# Substitutions in a nanobody against a MazF family transcriptional regulator

The target is a MazF family transcriptional regulator from candidate division MSBL1.

Target sequence, possibly one domain of the protein: MPYTRGEVVWGPEPFKSVVRPRPWVVLSNEKHPFHGEEYLAATLTTTKRKEVIEIKEEHWIEGGAPKKSYVAPWVIITLKHGDIQEKIGKLKLDFLEKVVEDLKSYISRKND

Starting nanobody, numbered sequentially along the chain: EVQLVESGGGLVQAGGSLRLSCVASGITVKGRYMAWYRQPPGNERDWVATIIRDYTEYADSVKGRFTVSRDNAKNTLYLQMNSLEPEDTATYYCWDNRYNIWGQGTLVTVSS

The predicted pose of the binder on its target:
């Protein structure tokens, strides 16, 4: 079964010679050309800085994280379905709207 | 119903060792995203260690001294605590990510 928007999954960290899994939140939906095989996902981090979006307890529909966590909306990757090791939770879709809004601001703006 | 029961706490001299157990019922511990926390007297609950599949992570204050592990046959999560220090004094809690549940805790007192 494909993962859905808002699901938080345990998957590989890119750009490392040794694969180190970490949490990612799925942003893509069924319109993705390879939905079910690949997903666009943003990273979760415990590193606080002004650009990250804090995940509060109320934002979790299911599961959670052991430490206070944030989404870094500029850290986007393609995750392969076969590389995802575990589903660890799900975030509310209205929270994801904030993530997508911030991501859009990094790659385009109105009247570019 | 899912339940976590911690045990193995007690009074120990500084430099000593203890092994805490967390027996799970209603779930299997194999591969699951679980953690240990501790609450020092009069303080908030602090993260200690995480385990998911084969990945483990530790708080800086315990790294090299504590080891989280599990015994799938006994459906039990362990925390091996070596080289204990008085600042390790706390009630230790086991946590399960999927159900966001805690055990009742087990008290560890480290005397100088």
């Amino acid at each position: 079964m494909p993962y859905t928007r808002g699901e938080v999954v345990w998957g590989p960290e890119p750009f490392k010679s040794v694969v180190r899994p970490r949490p990612w939140v799925v942003l893509s939906n069924e319109k993705h050309p390879f939905h079910g095989e690949e997903y666009l996902a943003a990273t979760l981090t415990t590193t606080k800085r002004k650009e990250v979006i804090e995940i509060k307890e109320e934002h979790w529909i299911e599961g959670g994280a052991p430490k206070k966590s944030y989404v870094a909306p500029w850290v986007i990757i393609t995750l392969k379905h076969g590389d995802i090791q575990e589903k660890i939770g799900k975030l509310k879709l209205d929270f994801l709207e904030k993530v997508v809004e911030d991501l859009k601001s990094y790659i385009s703006r109105k009247n570019d | 119903e899912v339940q976590l029961v911690e045990s193995g706490g007690g009074l120990v001299q500084a430099g000593g060792s203890l092994r805490l157990s967390c027996v799970a019922s209603g779930i299997t511990v194999k591969g699951r995203y679980m953690a240990w926390y501790r609450q020092p007297p009069g303080n908030e609950r602090d993260w200690v260690a995480t385990i998911i599949r084969d990945y483990t992570e530790y708080a800086d204050s315990v790294k090299g001294r504590f080891t989280v592990s599990r015994d799938n046959a006994k459906n039990t999560l362990y925390l091996q605590m070596n080289s204990l220090e008085p600042e390790d004094t706390a009630t230790y809690y086991c946590w399960d990510n999927r159900y966001n549940i805690w055990g009742q805790g087990t008290l560890v007192t480290v005397s100088s």

All structures and changes in binding described here are computed predictions, and none has been measured.

## G31N

Replacing Gly31 in the nanobody's CDR1 with asparagine gives a predicted gain in binding. Like the glycine, Asn31 only grazes target Glu86, so its own contacts do not explain the result. Elsewhere, nanobody Trp95 comes to rest against target Gly64, which may reflect a small adjustment of the pose. This variant becomes the reference, the design on which the next substitution is made and against which it is judged.

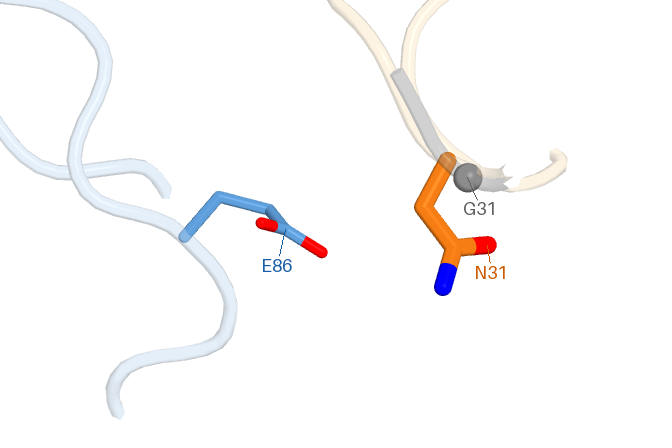
G31N beside target Glu86, with the old residue in gray, the new side chain in orange and the target in blue. Dashes in these pictures mark polar contacts in a single prediction; only those that persist from model to model count as bonds in the text.

## N100K

With lysine in place of Asn100 in CDR3, the modelled interaction gets stronger. The asparagine makes a hydrogen bond to Glu57, in a helix of the target. Lys100 forms a salt bridge with that glutamate, lies against it and target Gly63, and hydrogen-bonds to the Gly63 backbone. Its longer reach and positive charge probably account for the gain, which comes even though nanobody Trp95 loses its contact with target Gly64. The reference now carries G31N and N100K.

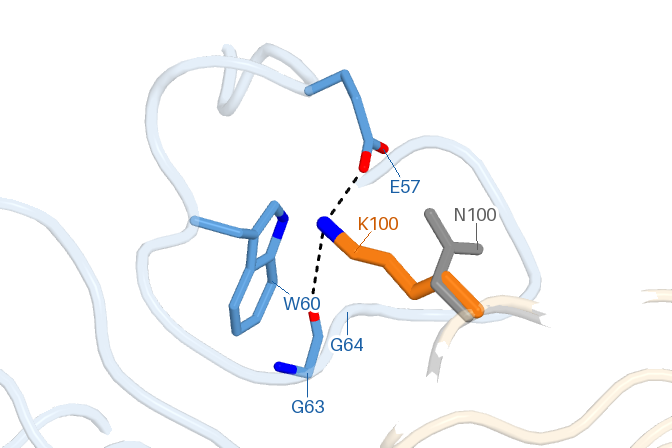
N100K with target Glu57, Trp60, Gly63 and Gly64.

## K30S

Changing Lys30 in CDR1 to serine leaves predicted binding essentially unchanged. Neither residue keeps up a contact with the target, so the length and charge of this side chain seem to matter little. The reference keeps Lys30.

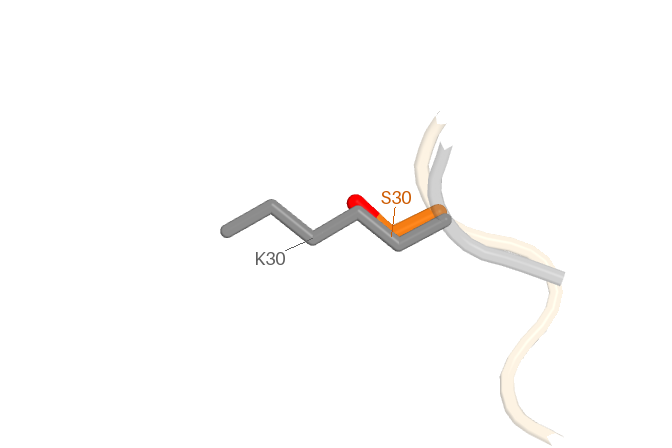
K30S, with no target residue near enough to be drawn.

## Y33P

Proline in place of Tyr33 in CDR1 causes a large predicted loss. The tyrosine sits against target Pro66 and Ile88, both nonpolar, whereas the variant cannot be placed on the target with confidence. Proline has little reach, restricts the backbone and lacks an amide hydrogen, so it may both give up this packing and distort the nanobody locally. The substitution is dropped.

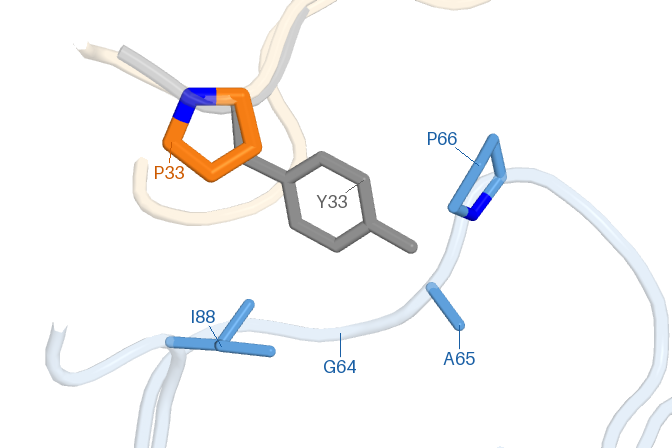
Y33P laid onto the earlier design's pose, with target Gly64, Ala65, Pro66 and Ile88.

## I52F

Predicted binding is much weaker when Ile52 in CDR2 becomes phenylalanine. In the reference, the isoleucine nestles against Trp10 and Glu86, both in strands of the target. No reliable pose emerges for the variant. Phenylalanine is also hydrophobic, but its broad, rigid ring may not fit the space that isoleucine fills. Ile52 stays.

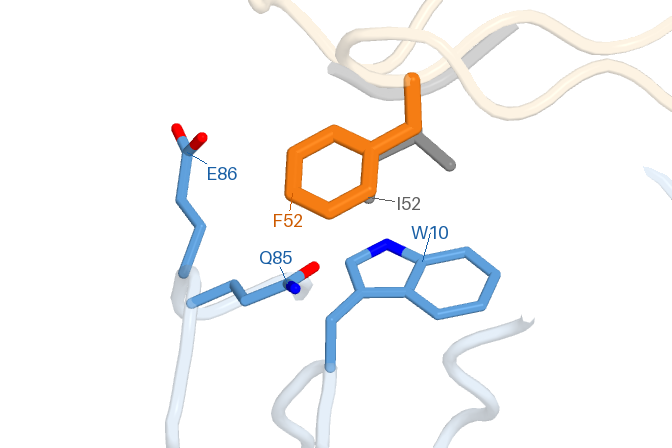
I52F with target Trp10, Gln85 and Glu86.

## Y55K

Exchanging Tyr55 in CDR2 for lysine makes the modelled interaction far weaker. The tyrosine leans on target Trp10, bringing aromatic side chains together. The variant's placement is too uncertain to show what lysine does, but a flexible, charged chain is plausibly a poor substitute for a flat ring beside tryptophan. The reference is unchanged.

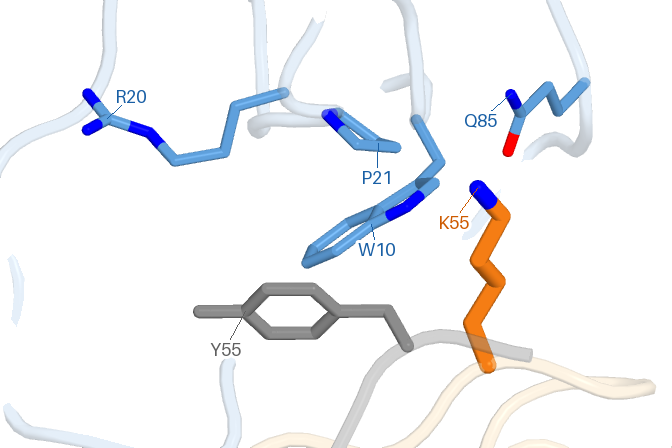
Y55K with target Trp10, Arg20, Pro21 and Gln85.

## I52V

Valine at CDR2 position 52 brings a large predicted loss. It keeps isoleucine's branch next to the backbone and is only one carbon smaller, yet the variant has no dependable binding pose. That extra carbon may be what lets Ile52 fill the space against target Trp10 and Glu86. Even a conservative substitution can be costly at an interface, and this one is not kept.

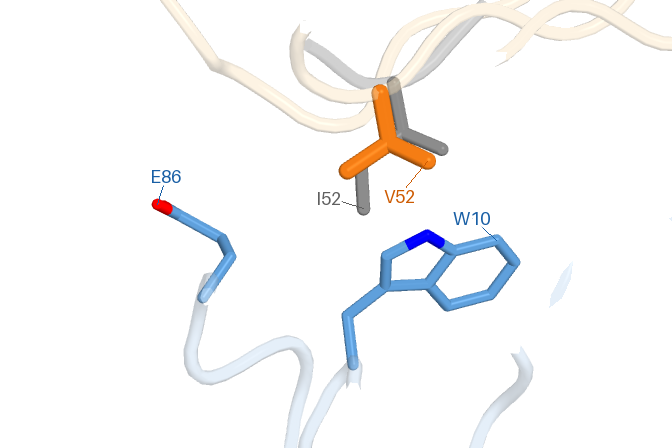
I52V with target Trp10 and Glu86.

## Y55R

When arginine replaces Tyr55 in CDR2, predicted binding is far weaker. Arginine has a flat guanidinium group that can stack on tryptophan, so in principle it could take over the tyrosine's contact with target Trp10. Here, however, no trustworthy arrangement of the complex is found. Its positive charge may be unwelcome near target Arg20. Tyr55 remains.

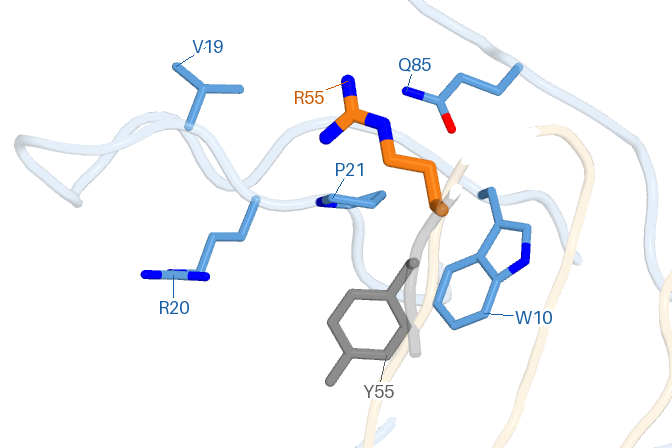
Y55R with target Trp10, Val19, Arg20, Pro21 and Gln85.

## I52L

The modelled interaction gets much weaker with leucine in place of Ile52 in CDR2. The two side chains have the same atoms and differ in where they branch. With the variant's pose unresolved, there are no new contacts to compare, but the result suggests that packing against target Trp10 and Glu86 depends on shape as well as size. The reference retains isoleucine.

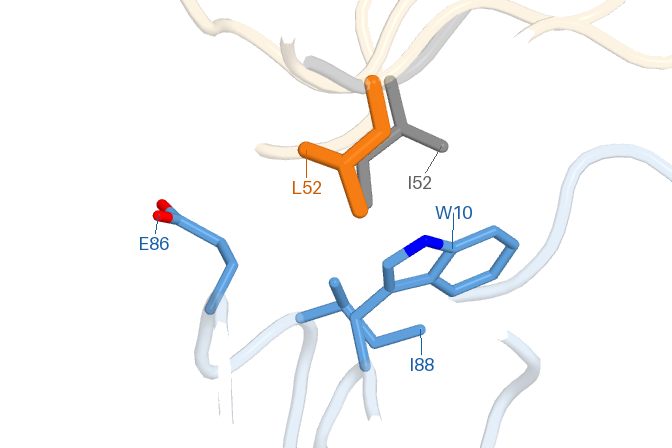
I52L with target Trp10, Glu86 and Ile88.

## Y55M

Substituting methionine for Tyr55 in CDR2 produces a large predicted loss. Met55 touches target Pro21 instead of Trp10, and nearby nanobody Arg53 stops packing against target Glu86. The new contact apparently cannot make up for those given up, and the effect on Arg53 shows how a substitution can disturb a neighbour. The variant is set aside.

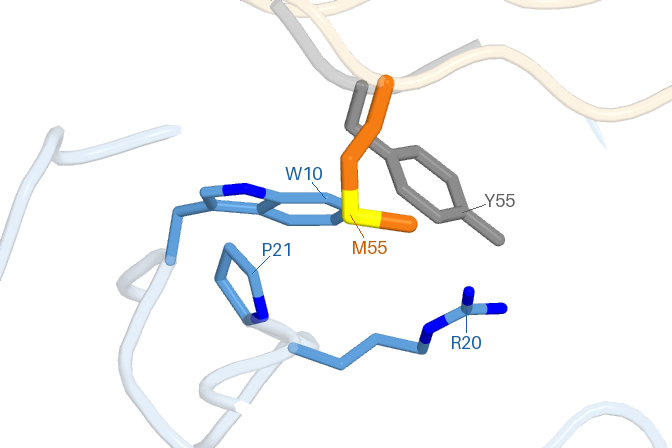
Y55M with target Trp10, Arg20 and Pro21.

## W95A

Cutting Trp95 in CDR3 back to alanine leaves predicted binding far weaker. In the reference, the tryptophan covers Ala65 and Pro66 in a target loop. Alanine offers only a methyl group, and the variant finds no convincing position on the target. The loss of a broad nonpolar surface is the likely cause, and Trp95 is kept.

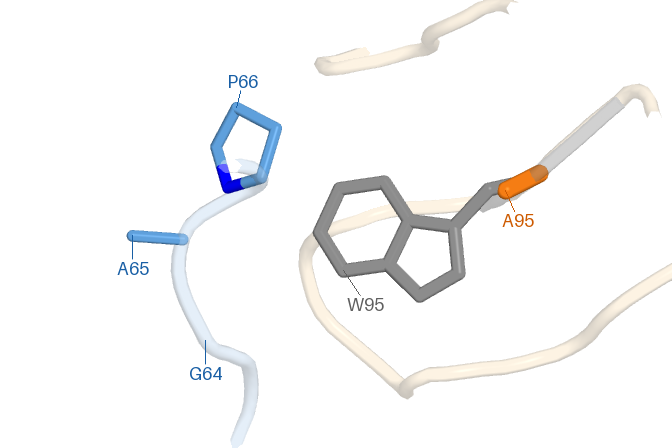
W95A laid onto the earlier design's pose, with target Gly64, Ala65 and Pro66.

## I52E

Glutamate in place of Ile52 in CDR2 leads to a large predicted loss. The complex cannot be modelled with any certainty, so the explanation rests on the old contacts. In the reference pose, the substitution would take hydrophobic surface away from target Trp10 and put a negative charge beside target Glu86, where repulsion is likely. The reference stays as it is.

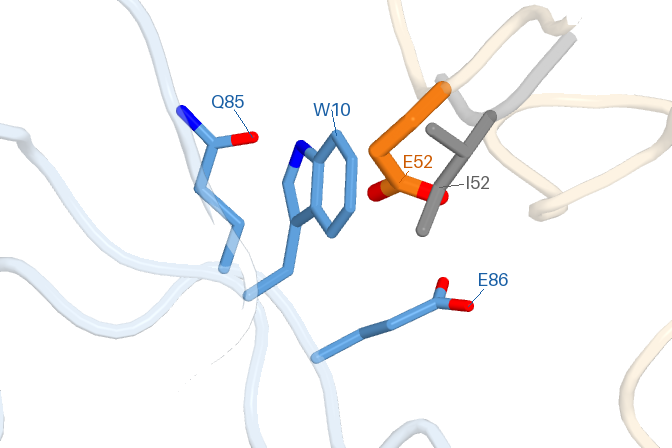
I52E with target Trp10, Gln85 and Glu86.

## N97L

Turning Asn97 in CDR3 into leucine makes the modelled interaction much weaker. The asparagine hydrogen-bonds to the backbone of target Gly64 and Ile88, bridging a loop and a strand. Leucine is similar in size, but its side chain cannot form hydrogen bonds. That probably explains why the variant lacks a well-defined pose, and Asn97 is retained.

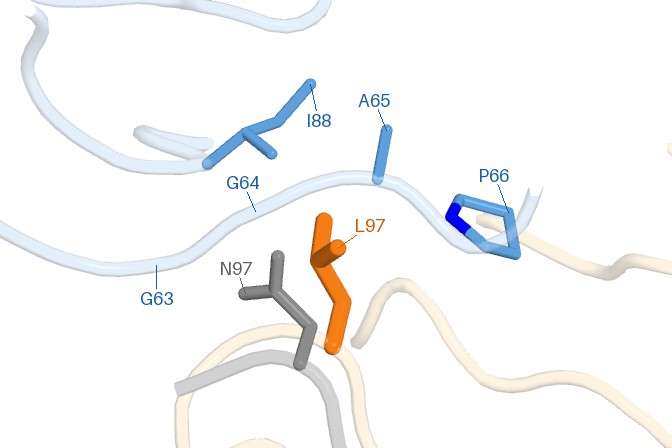
N97L with target Gly63, Gly64, Ala65, Pro66 and Ile88.

## Y55L

With leucine replacing Tyr55 in CDR2, predicted binding is much weaker. Where the reference has a ring against target Trp10, the variant has a shorter aliphatic side chain, and its binding mode is uncertain. Taken with the lysine, arginine and methionine variants, this suggests that neither length nor hydrophobicity is enough. The site seems to favor tyrosine's ring, its hydroxyl or both, and the reference keeps it.

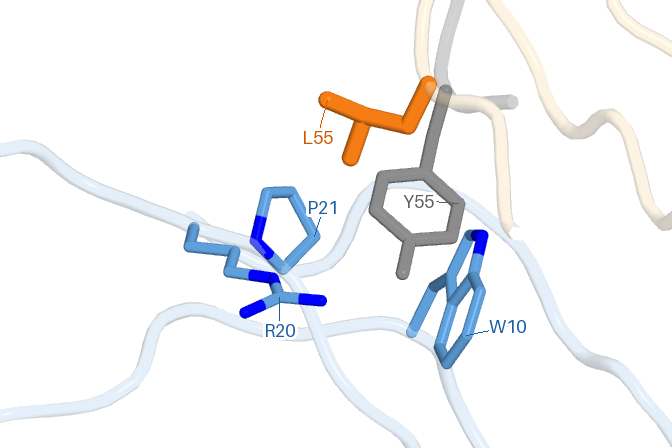
Y55L with target Trp10, Arg20 and Pro21.

## Y33M

Methionine in place of Tyr33 in CDR1 yields a predicted gain. Met33 lies against the same target residues as the tyrosine, Pro66 and Ile88, so the contacts alone do not explain the difference. A flexible, nonpolar chain may settle more closely onto this patch. Read alongside Y33P, the result suggests that the position needs hydrophobic reach or an undistorted backbone, but no aromatic ring. Y33M joins G31N and N100K in the reference.

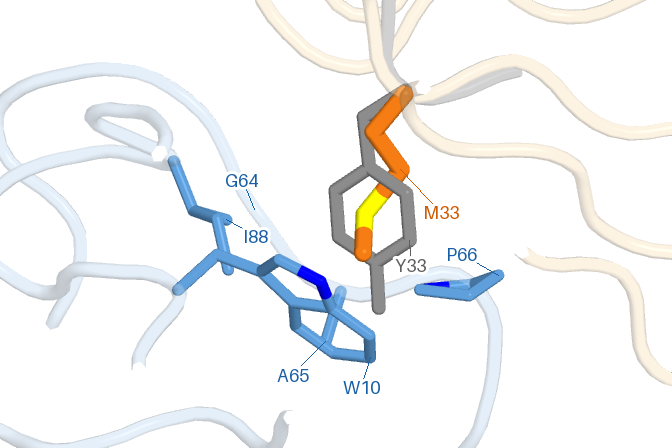
Y33M with target Trp10, Gly64, Ala65, Pro66 and Ile88.

## R53K

Swapping Arg53 in CDR2 for lysine makes the modelled interaction weaker. The arginine rests on target Gln85 and Glu86, hydrogen-bonds to the Gln85 backbone and forms a salt bridge with Glu86. Lysine keeps only the packing against Gln85. Both are positively charged, so the difference probably lies in arginine's longer reach and its ability to donate hydrogen bonds in several directions. Arg53 stays.

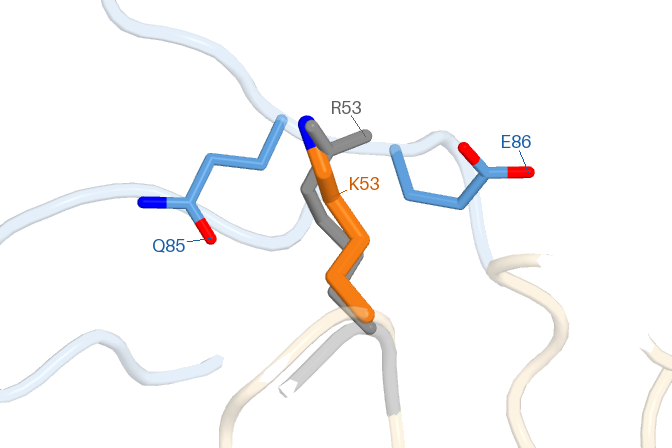
R53K with target Gln85 and Glu86.

## The design with G31N, Y33M and N100K

The best design overall carries G31N, Y33M and N100K. Its predicted binding is much stronger than that of the starting nanobody, and its interface is modelled with confidence.

Final sequence: EVQLVESGGGLVQAGGSLRLSCVASGITVKNRMMAWYRQPPGNERDWVATIIRDYTEYADSVKGRFTVSRDNAKNTLYLQMNSLEPEDTATYYCWDNRYKIWGQGTLVTVSS

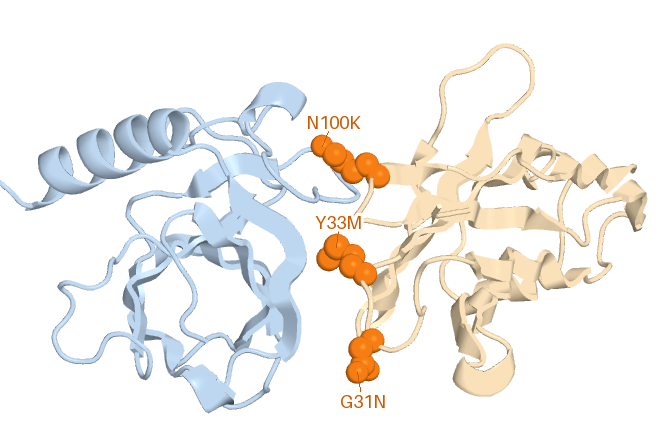
The whole final complex, with the target in pale blue, the nanobody in pale orange and the side chains changed by G31N, Y33M and N100K as orange spheres.

## What this target wants from a binder

The predictions favor a largely nonpolar surface around target Pro66. Nanobody Met33, Tyr37, Trp47, Thr50 and Trp95 all touch it, and Tyr37 also hydrogen-bonds to its backbone. Methionine is preferred to tyrosine at position 33, and the bulk of Trp95 appears important.

Beside target Trp10, they favor isoleucine at nanobody position 52 and tyrosine at 55, which in the final design also hydrogen-bonds to target Arg20. Every replacement tried at either position gives a large predicted loss.

The favored polar side chains have specific partners. Nanobody Asn97 bonds to the backbone of target Gly64 and Ile88, while nanobody Arg53 and Lys100 each combine a backbone hydrogen bond with a salt bridge, to target Glu86 and Glu57 respectively. The nanobody's own Glu57 pairs with target Lys67, though no variant tests it. At the margin, asparagine is preferred to glycine at nanobody position 31 for unclear reasons, and position 30 accepts lysine or serine.

In the nanobody, the predictions argue against proline at 33, alanine at 95, leucine at 97 and the charged residues tried at 52 and 55. They also discourage seemingly mild swaps where side-chain shape appears to count: valine or leucine for Ile52, and lysine for Arg53.